Interviewer: This site mixes greasy and charged chemistry. Aromatic and aliphatic side chains lie among acids and arginines on a helical surface, so a binder has to bury nonpolar groups while meeting each charge with its opposite. The target is a pectinesterase inhibitor domain-containing protein from Rhamnaceae, and the binder is a 69-residue minibinder.

Target sequence: MAFPSLSHILTLSIFITFLLKPFHLVKSNEEVITKLCSKTEEPVICRDCLNSEPSSKKADSHALLIIAINCAQRDTSSMYTDVFKLYNETPEDNTQLKDFLNECSWRSMDATQLFDAVLRYATASDYDSANIVMTDNVVPQVNFCLKQFDDQAQSLPVPEQVLAGSIAVNQDCKIVLQIMNNIVG
Starting binder: KKKKLVKLLAALWKGVMELRYKKRKKDDDDDDDDDDDDEIVDAFDLDTLDAMVAAVFMMLDAVQEMDSD

A model of the two together, with the target as the first chain:
């Protein structure tokens, strides 16, 4: 009865491992993330994105850029999902809204696919090509979706799914471009 | 590296995608106003344009593998 039990030893080992691991990782890279994100126009969104991946705790600027691109792709895919759901819920006789939502779902799906090319270029450190695809292909797809609602004698209110998705994707794309510019320098 | 090729493929992707967009709008419009048709839009069905967009994307995506040599 004078010995520590096996449960006591296991509990202490788990506690020590738990305390040491997060403390070392978080403190070693939080300043890098904060400094990088402060150079963007969206520092809070940038930090939230980079901290959402556990690998960011040991990431250099290149790996942080890859995480940022993944966030942008995820939000673009979420925009597709939200818009396609609204498209399916929109009655067939609401033809103009249904047509706009159909186009928005195509554009967000195409943009989601284009991020695969952006990821390959960025992973290979070809930031010029990643930048070209971001600015010439990805961003214009998302912006065309939103522009439809603003462009016409057919003035339709912008659905929340379209507006929120377009804003989120544009903010993410801006962060990606600004991080790339910072790496190049 | 092959920055000029990426710019050309990015522009080609945009062109094919806009052609697909025009085709979707023309096919949805049952008014059938063919007198002054855009011959390029009429030359392709949507399945062909979808395949062309996919093919140009695959070329755009593949440029990096060429550059890694």
């Amino acid at each position: 009865m004078a010995f520590p039990s096996l449960s006591h030893i296991l509990t202490l080992s788990i506690f020590i491992t738990f305390l040491l691991k997060p403390f070392h990782l978080v403190k070693s890279n939080e300043e890098v993330i904060t400094k990088l994100c402060s150079k963007t126009e969206e520092p809070v969104i940038c930090r939230d994105c980079l901290n959402s991946e556990p690998s960011s705790k040991k990431a250099d600027s290149h790996a942080l850029l890859i995480i940022a691109i993944n966030c942008a792709q995820r939000d673009t895919s979420s925009m597709y999902t939200d818009v396609f759901k609204l498209y399916n819920e929109t009655p067939e006789d609401n033809t103009q809204l249904k047509d706009f939502l159909n186009e928005c779902s195509w554009r967000s799906m195409d943009a989601t696919q284009l991020f695969d090319a952006v990821l390959r270029y960025a992973t290979a450190s070809d930031y010029d090509s990643a930048n070209i695809v971001m600015t010439d292909n990805v961003v214009p797809q998302v912006n065309f979706c939103l522009k439809q609602f603003d462009d016409q004698a057919q003035s339709l209110p912008v659905p929340e799914q379209v507006l929120a998705g377009s804003i989120a994707v544009n903010q993410d794309c801006k962060i990606v471009l600004q991080i790339m510019n910072n790496i190049v320098g | 590296k092959k920055k000029k090729l990426v710019k050309l493929l990015a522009a080609l992707w945009k062109g094919v995608m806009e052609l697909r967009y025009k085709k979707r709008k023309k096919d949805d419009d049952d008014d059938d106003d063919d007198d002054d048709d855009d011959e390029i839009v009429d030359a392709f069905d949507l399945d062909t344009l979808d395949a062309m967009v996919a093919a140009v994307f695959m070329m755009l995506d593949a440029v990096q593998e060429m550059d890694s040599d």

Designer: One caution first: the structures and the binding outcomes are all computed, and no experiment has tested them. In the starting model, helix 1 of the binder supplies most of the contacts and helix 3 the rest. The target offers Trp106, Tyr121, Ile132 and Phe144 as nonpolar surface, with Asp99, Glu103, Arg107, Asp110 and Arg120 as charges.

Interviewer: Take Arg24Ala, on helix 1. Is this variant a better binder than the parent, here the starting design?

Designer: No, it is predicted to be the poorer binder. Arg24 forms a salt bridge with target Glu103 and packs against target Trp106; Ala24 has no steady contact with the target. The likely reason is the lost charge pairing, as alanine is small and neutral.

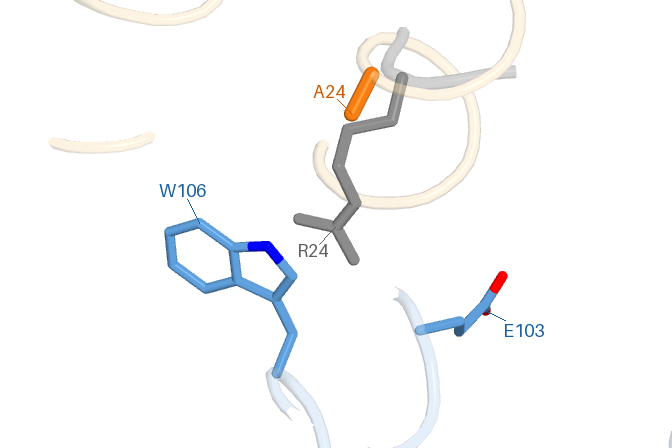
Close-up of Arg24Ala, with the old side chain in gray, the new one in orange, and target Glu103 and Trp106 in blue. The close-ups each come from a single predicted structure, whose polar contacts are dashed; the description keeps to bonds found in a majority of the models.

Interviewer: Next, Arg20Trp and Tyr21Phe on helix 1, together with Asp61Glu on helix 3. Does that variant gain or lose affinity against the same parent?

Designer: It loses affinity, by a large predicted margin. In the parent, Arg20 packs on target Trp106 and pairs with Asp110, Tyr21 packs on Glu103 and Phe144, and Asp61 pairs with Arg120. The model finds no reliable placement for the variant, so its new contacts can't be read, and the blame can't be divided among the three substitutions.

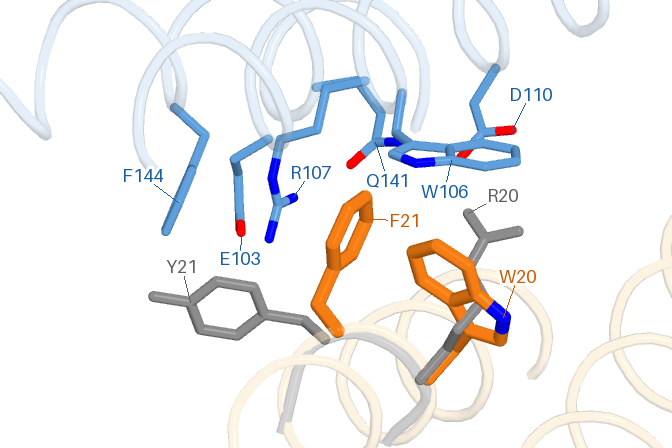
Close-up of Arg20Trp and Tyr21Phe, with target Glu103, Trp106, Arg107, Asp110, Gln141 and Phe144.

Interviewer: Now Asp28Arg on helix 1 with Gln64Ser on helix 3, still on the starting design. Is this predicted to be the better binder?

Designer: Yes, predicted better, and it becomes the parent. Asp28 sits close to target Asp99, negative near negative; Arg28 forms a salt bridge with it instead. Ser64 still packs on target Arg120 and Tyr121 but gives up Gln64's contact with Ala124. Replacing repulsion with attraction at position 28 probably helps, though the pair was never split.

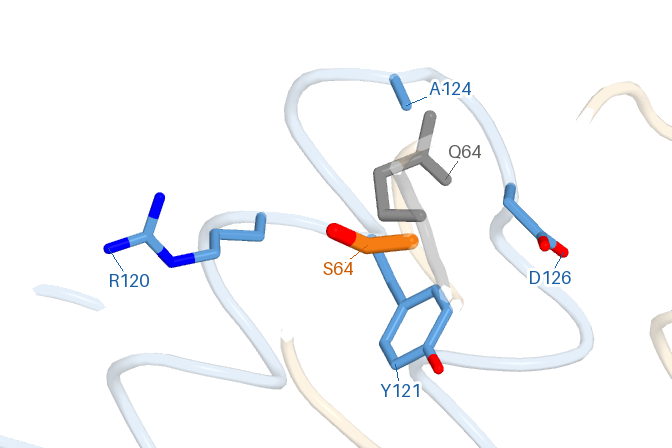
Close-up of Gln64Ser, with target Arg120, Tyr121, Ala124 and Asp126.

Interviewer: On that new parent, can a variant with Arg20Phe, Tyr21His and Leu60Ile out-bind it?

Designer: No, it is expected to fall short. Phe20 still packs on target Trp106 but loses the salt bridge with Asp110, since phenylalanine has no charge. His21 keeps Glu103 and Phe144 and adds a hydrogen bond to Glu103. On helix 3, Ile60 keeps its backbone hydrogen bond to Tyr121 but no longer packs on Val133. The missing salt bridge may matter most, but three changes came together.

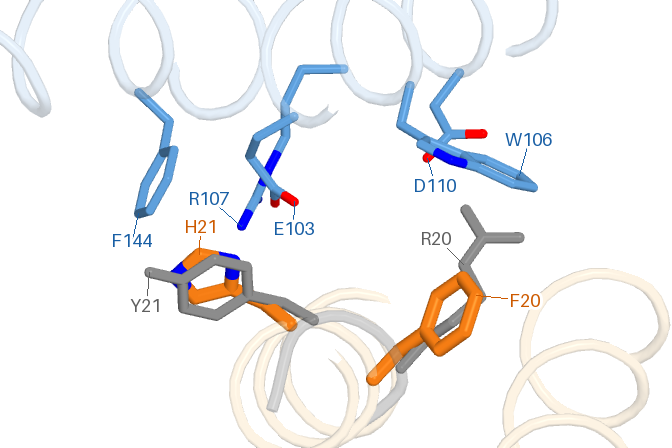
Close-up of Arg20Phe and Tyr21His, with target Glu103, Trp106, Arg107, Asp110 and Phe144.

Interviewer: Asp50Glu, on helix 3, is a single substitution. Better binder than the parent, or poorer?

Designer: Neither; the two are predicted to be on par. Asp50 only grazes target Trp106, while the longer Glu50 packs against it. The charge is unchanged, and the added contact seems to be worth little.

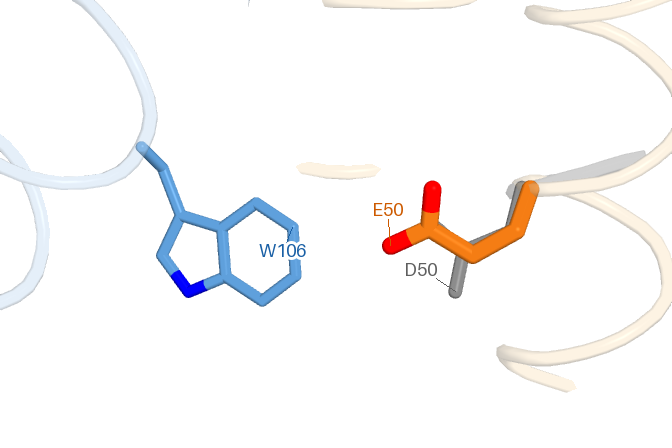
Close-up of Asp50Glu, with target Trp106.

Interviewer: What about Glu18Asp on helix 1 with Ser64Trp on helix 3: affinity gained or lost?

Designer: Lost, and the predicted drop is large. Glu18 pairs with target Arg107; the shorter Asp18 hardly meets it. Trp64 packs on Arg120 and Tyr121, just as Ser64 does. The lost salt bridge and the bulk of tryptophan are both plausible causes, and nothing here separates them.

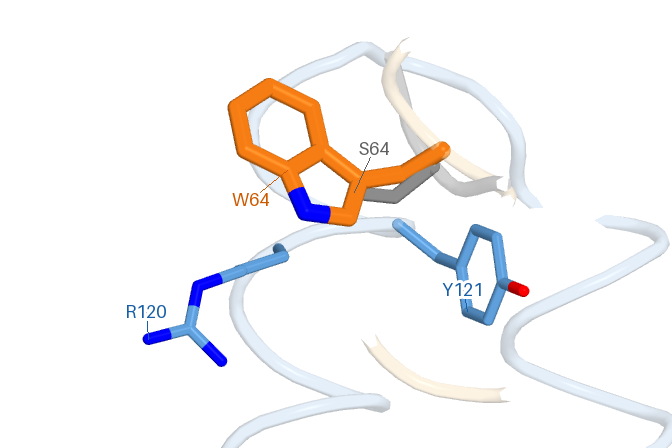
Close-up of Ser64Trp, with target Arg120 and Tyr121.

Interviewer: Then Tyr21Arg, Phe57Gly and Leu60Ile together. Is that variant predicted to be the better binder?

Designer: No, predicted comparable. The binder shifts on the target, so this is partly a different interface. Arg21 leaves Glu103 and Phe144, packs on Trp106 and Arg107, and pairs with Asp110. Gly57 loses Phe57's contacts with Gln113 and Leu114, while Ile60 packs on Ala117 and Tyr121. New contacts probably offset lost ones, including some made by Trp13 and Met17.

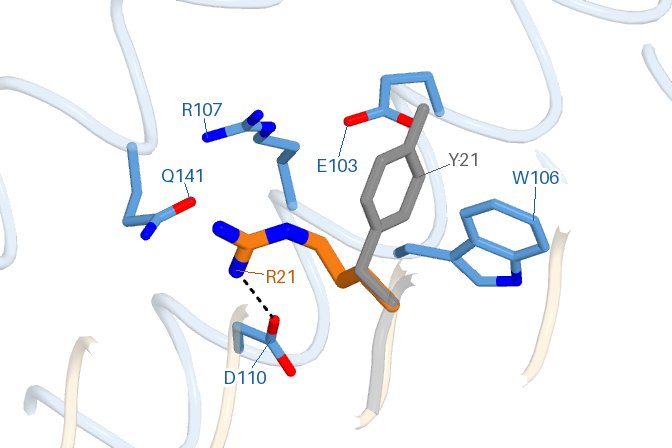
Close-up of Tyr21Arg, the old binder laid onto the new pose, with target Glu103, Trp106, Arg107, Asp110 and Gln141.

Interviewer: Can the Arg20Gln and Tyr21Ala variant out-bind the parent?

Designer: No, the prediction puts it behind. Gln20 holds no steady contact, so both the packing on target Trp106 and the salt bridge with Asp110 go. Ala21 only brushes Glu103 and Arg107, where Tyr21 packs on Glu103 and Phe144. A charge and an aromatic ring vanish together, which likely explains the loss without ranking the two.

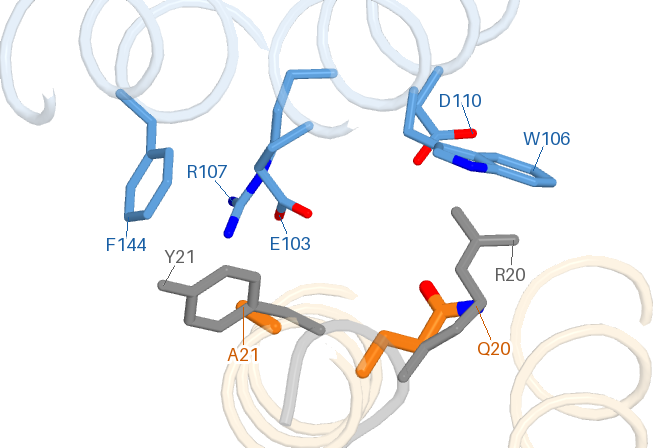
Close-up of Arg20Gln and Tyr21Ala, with target Glu103, Trp106, Arg107, Asp110 and Phe144.

Interviewer: Leu60Phe, alone on helix 3: a better binder than the parent or not?

Designer: Yes, it is predicted to be the better binder, and it becomes the parent. Phe60 keeps Leu60's packing on target Val133 and its backbone hydrogen bond to Tyr121, and adds packing on Ala117 and Tyr121. The larger aromatic side chain probably covers more nonpolar surface.

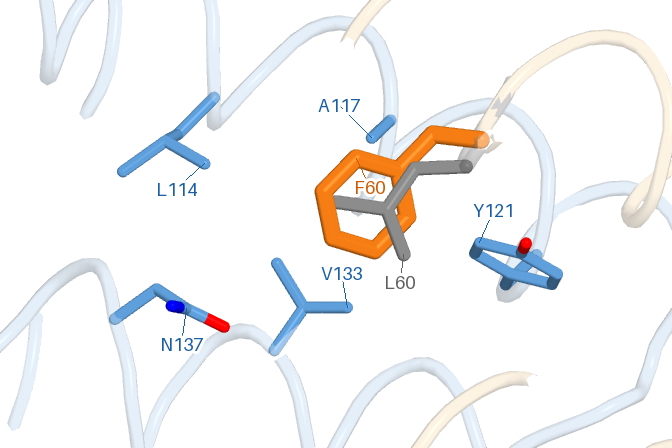
Close-up of Leu60Phe, with target Leu114, Ala117, Tyr121, Val133 and Asn137.

Interviewer: With Phe60 in place, does Phe57Ala gain or lose affinity?

Designer: Neither; predicted affinity is conserved. Phe57 packs on target Gln113 and Leu114, and Ala57 keeps only Gln113. That ring seems to contribute little, perhaps because Met17 picks up a contact with Gln141.

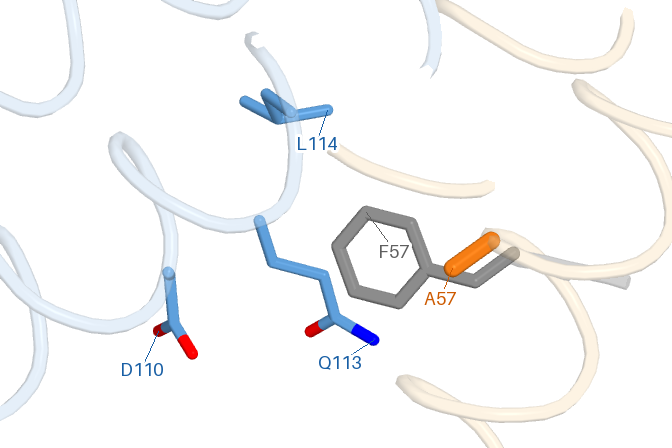
Close-up of Phe57Ala, with target Asp110, Gln113 and Leu114.

Interviewer: The same position again, now as Phe57Leu, with Asp61Ala on helix 3 and Asp67Pro in a loop. Is this variant predicted to be better?

Designer: Yes, predicted better, so all three substitutions carry forward into the parent. Leu57 packs on target Gln113 and Leu114 as Phe57 does. Ala61 still packs on Arg120 but gives up Asp61's salt bridge with it. Position 67 has no steady contact before or after. The contacts at these positions don't explain the gain, and no single substitution can claim it.

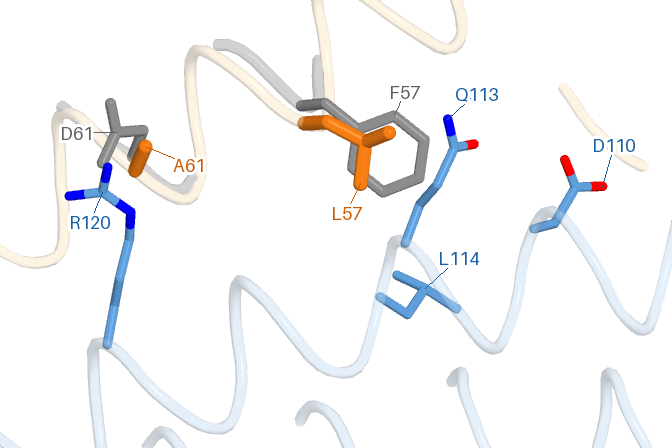
Close-up of Phe57Leu and Asp61Ala, with target Asp110, Gln113, Leu114 and Arg120.

Interviewer: On this parent, can Ala54Asp, on helix 3, out-bind it?

Designer: No, the prediction is a tie. Neither Ala54 nor Asp54 steadily touches the target, so a new negative charge there probably has little to act on.

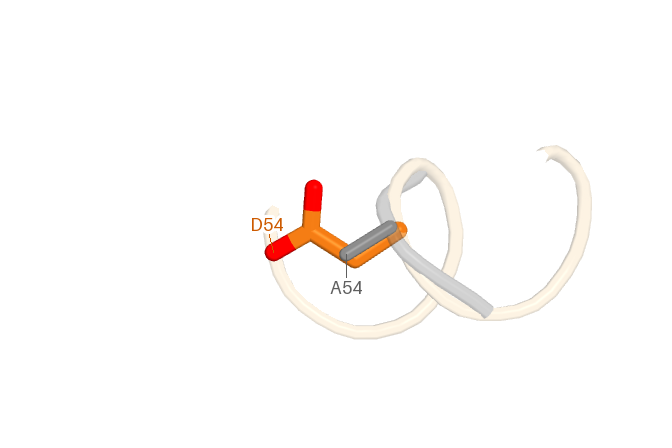
Close-up of Ala54Asp, with no target residue near enough to be drawn.

Interviewer: Lys25Trp on helix 1 with Asp34Glu in a loop: better or poorer than the parent?

Designer: On par, by prediction. Lys25 pairs with target Asp99, and Trp25 makes no steady contact. Position 34 is away from the target in both versions. The lost salt bridge may cost little because Arg28 can also pair with Asp99.

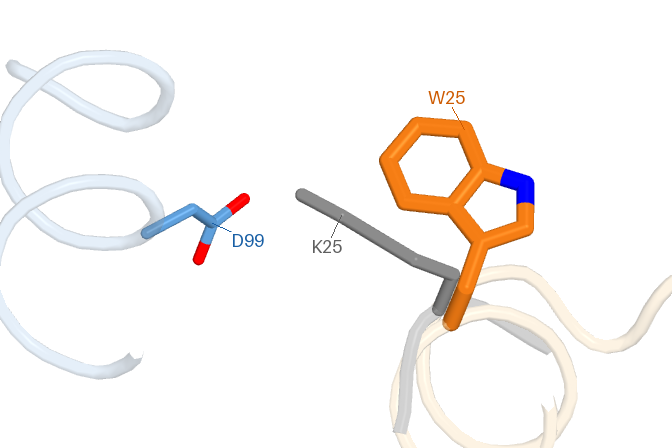
Close-up of Lys25Trp in the variant with Asp34Glu, with target Asp99.

Interviewer: Does Ser64Ala, a single substitution, gain or lose affinity?

Designer: Neither; the model expects it to hold steady. Ser64 packs on target Arg120 and Tyr121 and makes a backbone hydrogen bond to Tyr121. Ala64 keeps only the packing on Tyr121. The serine hydroxyl appears dispensable.

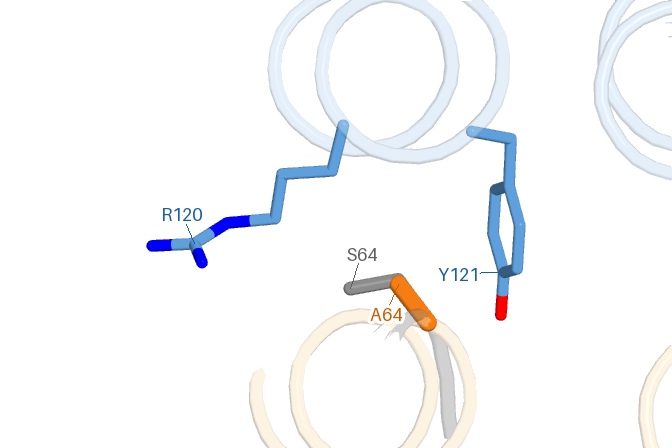
Close-up of Ser64Ala, with target Arg120 and Tyr121.

Interviewer: Lys25Trp returns, this time with Met59Leu on helix 3 and Ser68Ile in a loop. Is it the better binder?

Designer: No, predicted comparable. Trp25 trades the salt bridge with target Asp99 for packing on Phe100. Residue 59 has no steady contact either way, and Ile68 packs on Asp126, which Ser68 scarcely meets. An aliphatic side chain against an acid is a weak match, so little gain is unsurprising.

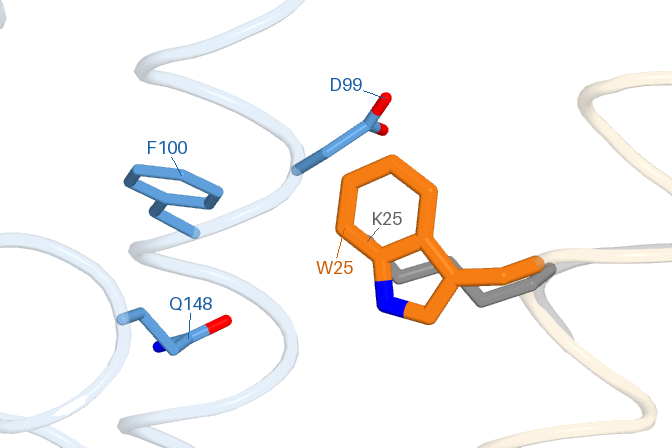
Close-up of Lys25Trp in the variant with Met59Leu and Ser68Ile, with target Asp99, Phe100 and Gln148.

Interviewer: Asp50Glu also returns, on the current parent. Can it out-bind that one?

Designer: No, it is again predicted to tie. Glu50 packs on target Trp106, where Asp50 makes only slight contact. An acid gains little from an aromatic ring, which fits both backgrounds.

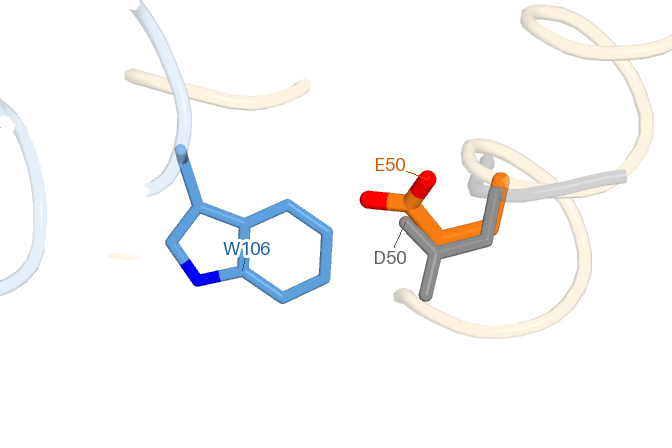
Close-up of Asp50Glu on the later parent, with target Trp106.

Interviewer: Leu5Thr and Asp29His, both on helix 1: a better binder or a poorer one?

Designer: Neither; they are predicted to be level. Neither position steadily touches the target before or after. Elsewhere, the backbone hydrogen bond from Ser64 to target Tyr121 and the salt bridge from Glu65 to Arg120 disappear, and the contacts don't show why that costs nothing.

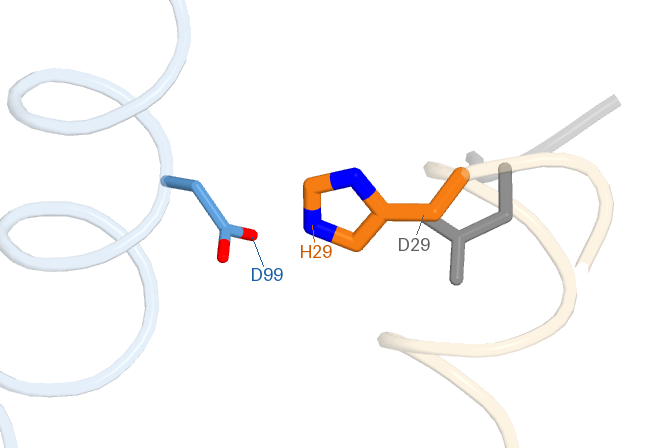
Close-up of Asp29His, with target Asp99.

Interviewer: And Lys25Trp with Ile40Leu, on helix 2: gain or loss?

Designer: Neither; predicted affinity stays the same. Trp25 merely skims target Asp99 and Phe100 after losing the salt bridge, and residue 40 has no steady contact in either version. As before, Arg28 may cover for the lost lysine.

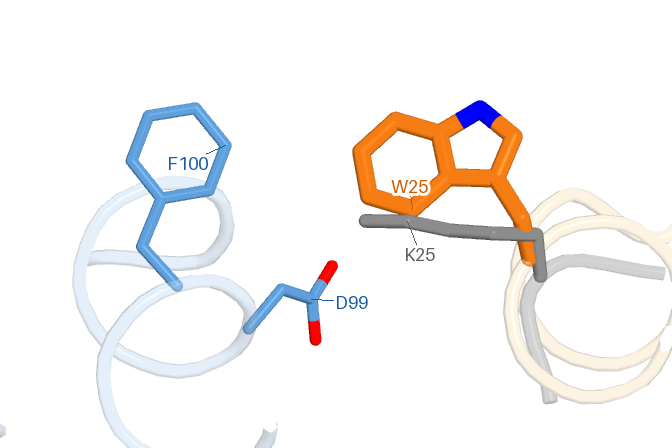
Close-up of Lys25Trp in the variant with Ile40Leu, with target Asp99 and Phe100.

Interviewer: Which design stands at the end?

Designer: The parent carrying Asp28Arg, Gln64Ser, Leu60Phe, Phe57Leu, Asp61Ala and Asp67Pro. It is predicted to bind far better than the starting design.

Final binder: KKKKLVKLLAALWKGVMELRYKKRKKDRDDDDDDDDDDEIVDAFDLDTLDAMVAAVLMMFAAVSEMPSD

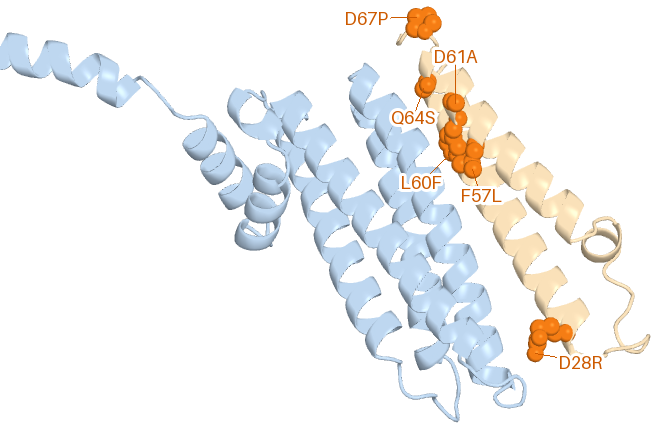
The whole final complex, target in pale blue and binder in pale orange, with side chains that differ from the start as orange spheres.

Interviewer: So what does this target want from a binder?

Designer: The predictions favor positive charge on helix 1 facing the target's acids. Arg24 is the clearest case, since removing it alone hurts. Arg28 suits Asp99 better than an acid should, though it arrived with Ser64. Arg20 looks worth keeping for Asp110: Trp, Phe and Gln there all sit in poorer variants, but always beside a change at Tyr21. Tyr21 itself is less certain, as Arg21 appears in a variant that ties. Glu18, opposite Arg107, is also best kept, with the same kind of doubt.

On helix 3, position 60 wants a large nonpolar side chain, and Phe beats Leu in a clean comparison. Position 57 is forgiving: Ala ties with Phe, and Leu sits in a better variant. Position 64 seems content with something small, Ser or Ala, while Trp appears in a much poorer pair. Position 61 can apparently do without its acid.

Lysine at 25 can be replaced by Trp without predicted loss, but without gain too. What to avoid is an acid near Asp99, the loss of arginines that pair with acids, and effort spent on positions that never touch the target.